A Minibinder for Raineyella Thioredoxin

The starting design is an 89-residue helical minibinder that lies against a thioredoxin from Raineyella, mainly along its second helix. All structures here, and all verdicts on whether a mutation helps, harms or preserves binding, are computed rather than measured.

Target sequence: MENPTLDAVTDTTFAERVLAAEVPVLVDYWATWCSPCRQLDPILEELAVRYRDRVRFLRLDTDANAVTPDAQRVRGVPTVQIFVAGQEVRRFQGAKTKRELQDAVESVLA

Starting binder sequence: SALTVAGLRRFVERVKETGMDDPGTVEFYYHRILRAIRAGRELYERIRREGGSEADAEEVLRELRVLAELLEEWERRKRELEEEARRAR

The two are predicted to dock like this:
């Protein structure tokens, strides 16, 4: 599967880039074999541009990073988490529409 | 970071506790079982190469045998769910 255009986060960078972040963070859990993950790609890329500097959008390859998906109780892909101040405030499993994702992002910025 | 014997054991326990009704979960764990088998074989070889505990090596082999059985079960379930989705289309 091709490289995603969003910044990657890994088992070794998760604490710094997600849990210690000073802005809300959206984490997209994906895998190359995950067909529905491709439906989210263009949506998340568009939202990352729209919310640049207000929300950090990251992707975690679940095949390459075993520790974080287990620690975060991720049970399938795609899964999206939104963190605020190191705490998970939203979680979605499965492909979601742009409206659903944007509403979730707006809800953590209000 | 690197897989440990305890980590392999915990993963096997996690798979046994995981339900097989959701297609996404089934596909996710099918792939993770495959990777765990590969990582477990590498762990076994590392233990043997570095003169590690014989008890640890045996535990890894035991867990690998369990994973092989789980792989067969999860693969069968994955195929069933894919067939159901194809018929519903």
């Amino acid at each position: 599967m091709e490289n995603p255009t969003l910044d990657a986060v890994t088992d070794t960078t998760f604490a710094e880039r997600v849990l210690a972040a000073e802005v809300p963070v959206l984490v997209d859990y994906w895998a190359t074999w995950c067909s529905p993950c491709r439906q989210l790609d263009p949506i998340l890329e568009e939202l990352a541009v729209r919310y640049r500097d207000r929300v950090r959008f990251l992707r975690l390859d679940t095949d390459a990073n075993a520790v974080t998906p287990d620690a975060q109780r991720v049970r399938g892909v795609p899964t999206v988490q939104i963190f605020v101040a190191g705490q998970e405030v939203r979680r979605f499993q499965g492909a979601k529409t742009k409206r659903e994702l944007q509403d979730a992002v707006e809800s953590v910025l209000a | 970071s690197a897989l440990t014997v305890a980590g392999l054991r915990r993963f096997v326990e996690r798979v046994k506790e995981t339900g097989m009704d959701d297609p996404g979960t089934v596909e996710f764990y099918y792939h993770r079982i495959l990777r765990a088998i590969r990582a477990g074989r590498e762990l076994y070889e590392r233990i043997r190469r570095e003169g590690g505990s014989e008890a640890d090596a045996e535990e890894v082999l035991r867990e690998l045998r369990v994973l092989a059985e789980l792989l067969e079960e999860w693969e069968r379930r994955k195929r069933e769910l894919e067939e159901e989705a194809r018929r519903a289309r």

On binder helix 2, F28 sits among target W33, T62 and the loop from V74 to V77. Binder E27 and H31 also lean on target W33, while binder T25 and Y29 meet target R75. Binder R32 hydrogen-bonds to the target backbone at T62 and A66, and binder R35 rests against target D63. From helix 1, binder R14 forms a salt bridge with target D70, close to the like charge of target R73.

Each trial mutates the reference, meaning the best binder so far, which stays in place unless a variant outperforms it.

1. Q: On helix 2, G24 grazes target R75 and G76, Y29 lies against target R75, and H31 against target W33. What do G24Y, Y29D and H31M do together? A: They bring a large predicted loss, and no reliable bound arrangement emerges. Added bulk at position 24 or the removal of either ring could be responsible, but this trial cannot separate them.

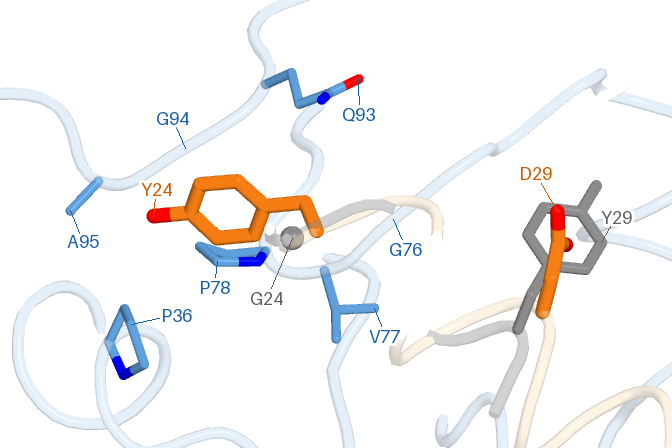
G24Y and Y29D near target G76, V77 and Q93, with old side chains gray, new ones orange and target residues blue. These views use one predicted model apiece and draw its polar contacts as dashes; the text goes by what most predictions agree on, which may be fewer bonds.

2. Q: Glycine offers no side chain to the target loop at R75 and G76. What happens with G24I alone? A: The variant outperforms the reference in silico and replaces it. I24 fits against target G76 and Q93, probably covering surface that glycine leaves bare. Binder R14 adds a hydrogen bond to the backbone of target D70 and contact with target R73, while binder T25 settles against target R75.

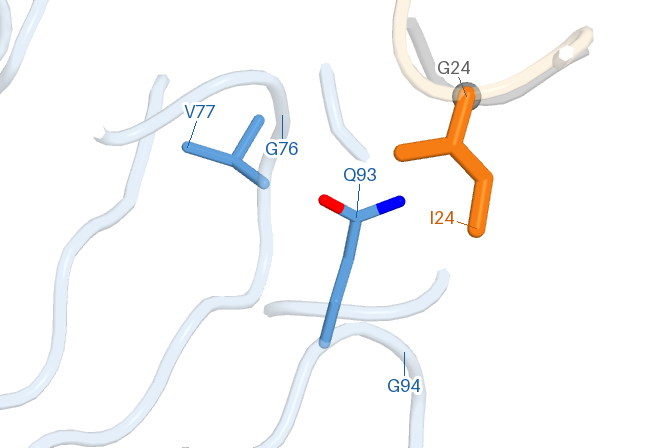
G24I beside target G76, V77, Q93 and G94.

3. Q: Binder H31 rests on the indole of target W33. How does H31R fare? A: It underperforms badly in silico, leaving the binder without a trustworthy placement. Arginine can stack on tryptophan in other settings, but this spot seems to prefer a compact ring to a long, flexible cation.

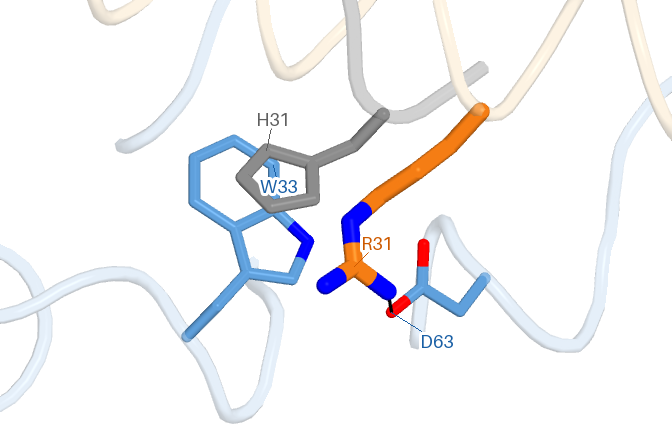
H31R with target W33 and D63.

4. Q: G7, in helix 1, has no lasting contact with the target. Does G7A matter? A: Predicted binding is essentially unchanged, and the reference keeps glycine. A7 finds no steady partner either. Alanine generally suits helices better than glycine, but no benefit shows here.

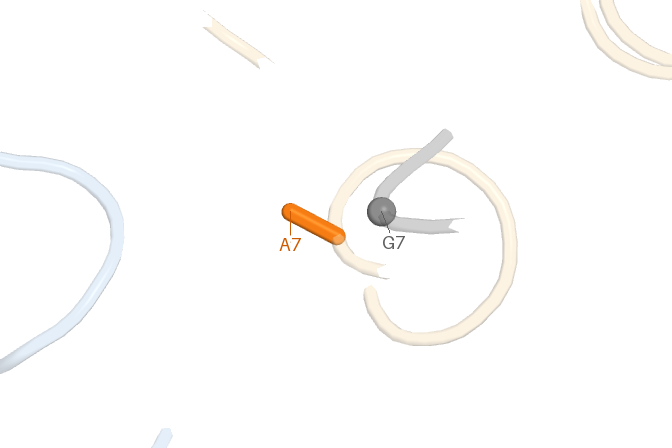
G7A, with no target residue close enough to draw.

5. Q: Binder F28 is surrounded by target W33, T62, V74, R75, G76 and V77. What follows from F28I? A: A large predicted loss follows, with no dependable model of the complex. Isoleucine is hydrophobic too, so the pocket probably needs the reach and flat face of a ring as well.

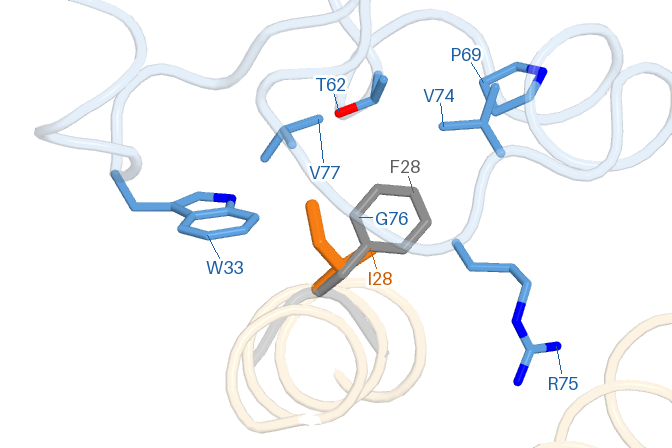
F28I, laid onto the earlier design's pose, among target W33, T62 and V74 to V77.

6. Q: Further along helix 2, R35 lies against target D63. What is the effect of R35Y? A: The variant underperforms in silico. Y35 touches target D63 and A66, but packing is lost between binder R14 and target R73, and between binder T25 and target R75. A positive side chain plausibly suits the acidic aspartate better than a neutral ring does.

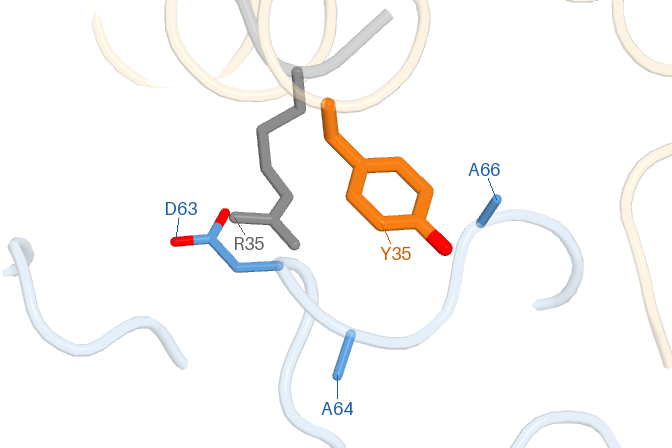
R35Y near target D63, A64 and A66.

7. Q: Binder R14 holds target D70 by a salt bridge and a backbone hydrogen bond, while touching the positively charged target R73. Which way does R14S tip the balance? A: It tips toward a predicted loss. S14 makes no steady contact, binder T25 loses its packing on target R75, and binder R32 loses its bond to target T62. Arginine's attraction to the aspartate apparently outweighs the nearby repulsion.

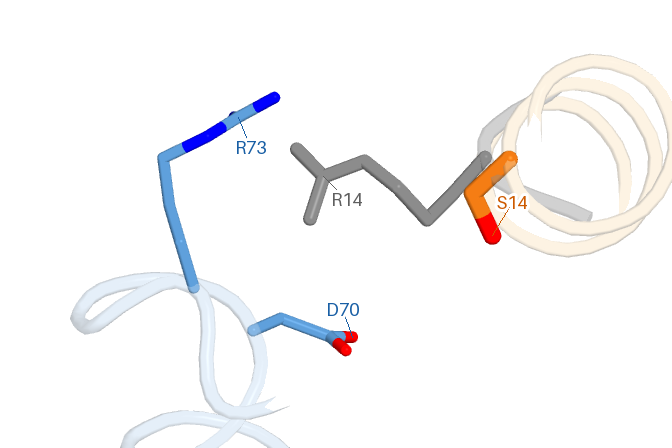
R14S with target D70 and R73.

8. Q: The binder's terminal S1 brushes target D11 and V67, R14 pairs with target D70, and H31 meets target W33. What comes of S1A, R14P and H31W? A: The predicted loss is large, and the binder cannot be placed with confidence. Proline removes the salt bridge and may distort helix 1, and tryptophan may crowd target W33, though no single mutation can be blamed.

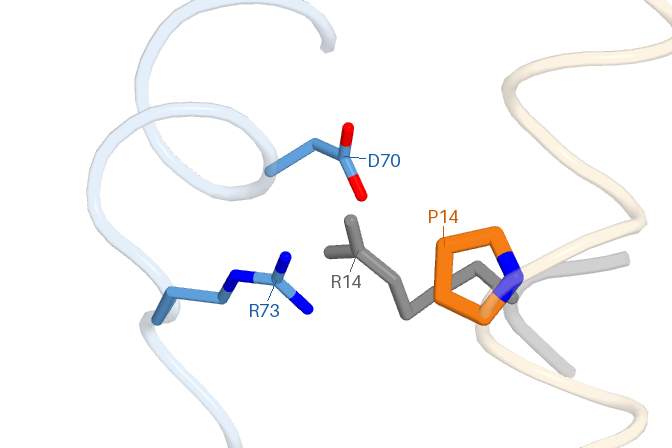
R14P, laid onto the earlier design's pose, near target D70 and R73.

9. Q: From helix 2, R32 hydrogen-bonds to the target backbone at T62 and A66. How does R32Y compare? A: It underperforms by a wide margin in silico. Y32 bonds to and rests on target A66 but lacks the bond to target T62, and binder R14 loses its backbone bond to target D70. A rigid ring with one hydroxyl probably adapts less well here than a flexible arginine with several donors.

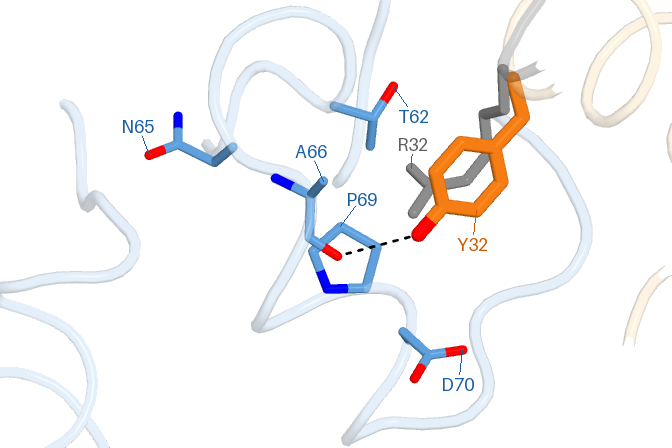
R32Y near target T62, A66, P69 and D70.

10. Q: Binder D22, in the loop before helix 2, hydrogen-bonds to target Q93; F28 fills the pocket beside target W33; and binder A39 has no steady partner. What about D22E, F28Y and A39N? A: Together they give a predicted gain, and all three join the reference. E22 and Y28 keep their predecessors' contacts, and N39 stays unengaged. Binder I24 now reaches target V77, although binder R14 stops packing on target R73 and binder R32 gives up its bond to target T62. These shifts do not clearly explain the gain or assign it to one mutation.

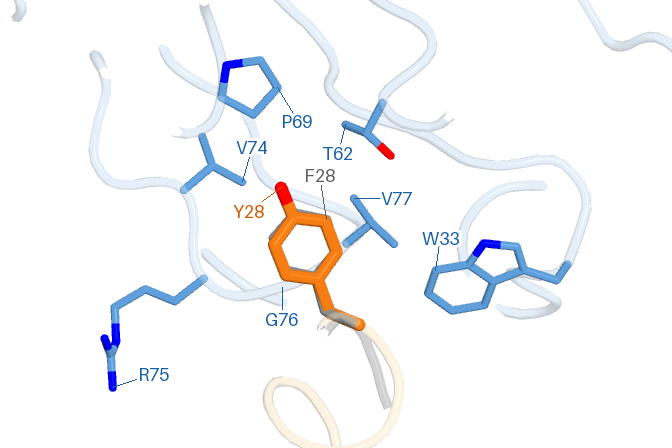
F28Y among target W33, T62, P69 and V74 to V77.

11. Q: Binder Y28 now lies between target W33, T62 and the V74 to V77 loop. What does Y28L do? A: It causes a large predicted loss, and no convincing complex remains. Leucine branches differently from isoleucine yet fares similarly, which strengthens the inference that this pocket wants an aromatic ring.

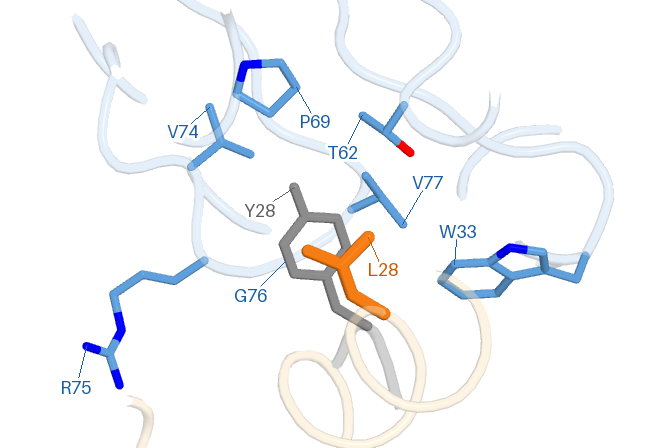
Y28L with target W33, T62 and V74 to V77.

12. Q: Binder E73 sits on helix 3, without steady target contact. What if E73Q removes its charge? A: The variant ties with the reference in silico and is not kept. The glutamine also stays off the target, so this charge appears to matter little.

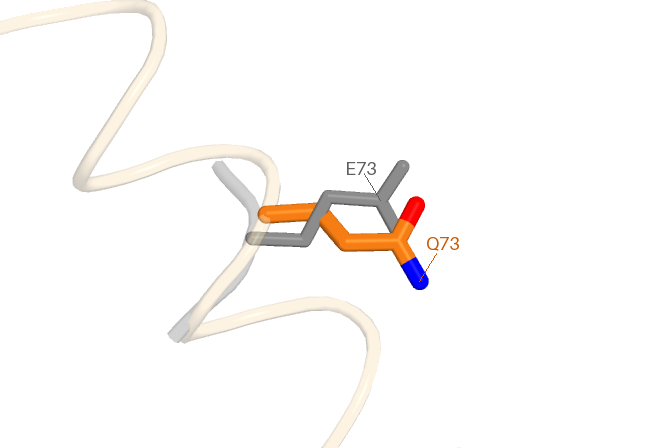
E73Q, with no target residue near enough to show.

13. Q: Binder E63, E72 and L81 are likewise unengaged on helix 3. How do E63H, E72P and L81F turn out? A: Predicted binding holds about level, and the reference stands. None of the new residues engages the target. Proline usually strains a helix, so this result should not be read as proof that folding is unaffected.

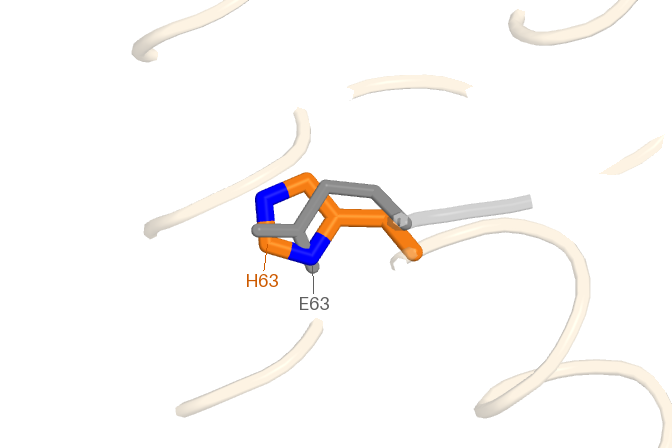
E63H, with no target residue within drawing range.

14. Q: Binder K16, A36 and R65, one on each helix, all lack steady target contacts. What results from K16L, A36F and R65E? A: The combination underperforms in silico. The new side chains still miss the target, but binder S1 and A2 gain hydrogen bonds to target D70, binder L3 meets target A66, and binder Y28 loses target V74. This suggests an indirect shift in how the binder sits, with its source unresolved.

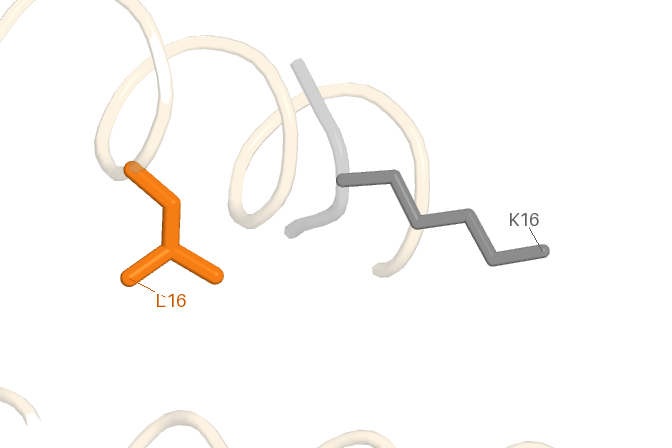
K16L, with the old binder laid onto the new pose and no target residue close enough to draw.

15. Q: Binder E22 bonds to target Q93, T25 touches target R75 and bonds to its backbone, and binder Y28 occupies the pocket. Where do E22K, T25V and Y28F lead? A: They lead to a large predicted loss. K22 has no steady partner, and V25 only skims target R75 and Q93. F28 keeps the pocket contacts, while binder Y29 regains target R75 and binder R32 its bond to target T62. The missing hydrogen bonds at binder positions 22 and 25 are a plausible cause, though neither is tested alone.

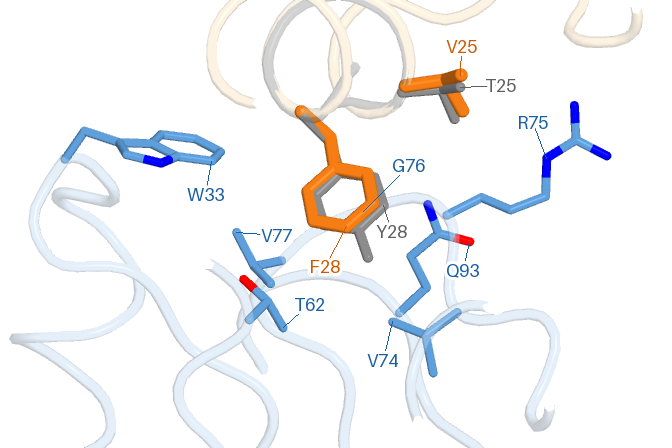
Y28F and T25V near target W33, T62, R75 and Q93.

16. Q: Binder I24 covers target G76, V77 and Q93, T25 bonds to target R75, and binder R32 by now only grazes target A66. What is the verdict on I24V, T25V and R32M? A: The variant underperforms in silico. V24 makes only glancing contacts, V25 touches target R75 without the hydrogen bond, and M32 rests on target T62. Binder E22 also loses its bond to target Q93. Shorter reach and a missing hydroxyl may both contribute, but their effects are entangled with the methionine's.

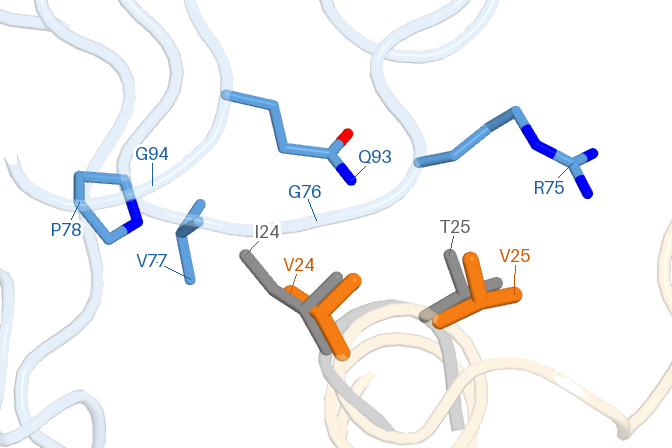
I24V and T25V beside target R75, G76, V77 and Q93.

17. Q: Binder G7 and R10 on helix 1 and E72 on helix 3 have no steady target partners. What do G7A, R10V and E72P produce? A: They produce a predicted gain and are carried forward. A7 lightly touches target V67, V10 brushes target D70, and P72 stays unengaged. Binder E17 gains a salt bridge with target R73, perhaps because helix 1 settles differently. G7A and E72P each appear in an earlier neutral trial, but R10V is never isolated, so the credit belongs to the combination.

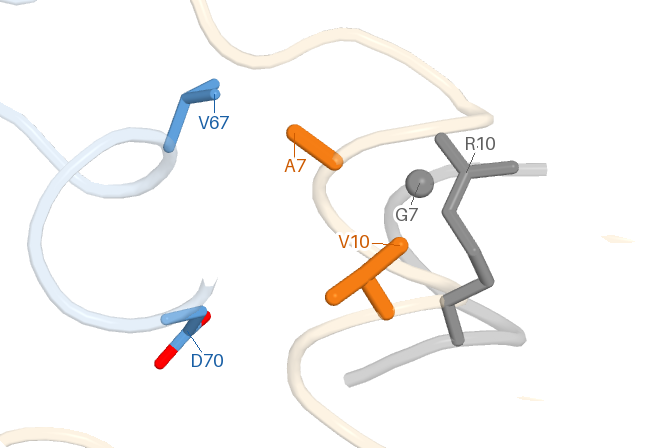
G7A and R10V with target V67 and D70.

18. Q: Binder Y28 still contacts target W33, T62 and V74 to V77. How does the larger ring of Y28W perform? A: It underperforms in silico, so tyrosine stays. W28 keeps those neighbors, adds target P69 and hydrogen-bonds to target T62. The contacts alone do not explain the loss; the indole may be too bulky to fit comfortably.

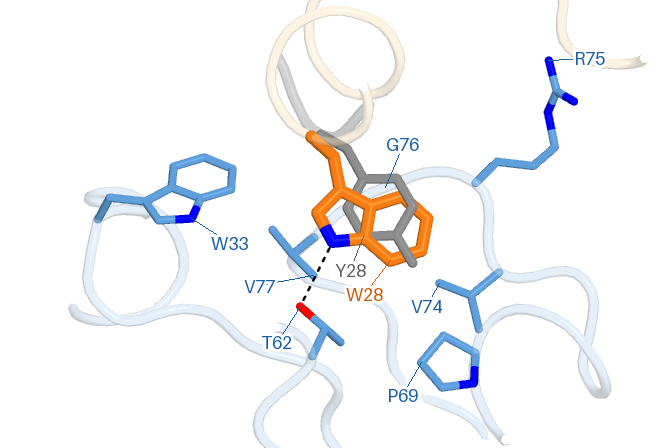
Y28W among target W33, T62, P69 and V74 to V77.

The best design is the reference from trial 17, which carries G7A, R10V, D22E, G24I, F28Y, A39N and E72P. It far outperforms the starting design in silico, and its interface is predicted with confidence.

Final binder sequence: SALTVAALRVFVERVKETGMDEPITVEYYYHRILRAIRNGRELYERIRREGGSEADAEEVLRELRVLAELLPEWERRKRELEEEARRAR

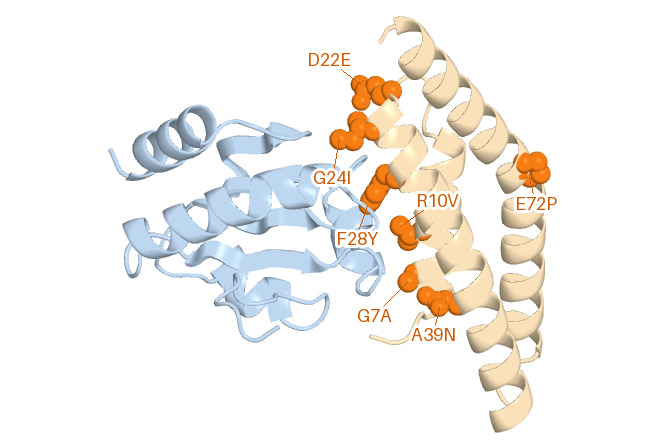
The whole final complex, with the target pale blue, the binder pale orange and side chains that differ from the start as orange spheres.

What does this target want from a binder? The predictions favor a single aromatic ring, tyrosine or phenylalanine, at binder position 28, between target W33, T62 and the V74 to V77 loop. Around it they favor histidine at 31 against target W33 and isoleucine at 24 against target G76, V77 and Q93. Hydrogen bonds from binder T25 to the backbone of target R75 and from binder E22 to target Q93 also look useful, though that evidence comes from combined mutations.

Along the polar edge, the predictions favor arginines at binder positions 14, 32 and 35. In the final model the first two pair with target D70 and bond to the target backbone, and the third pairs with target D63. Small nonpolar residues at binder positions 7 and 10 accompany a further salt bridge, from binder E17 to target R73. The predictions argue against aliphatic or oversized side chains at 28, arginine at 31, serine at 14, and tyrosine at 32 or 35, even where the replacement makes new contacts.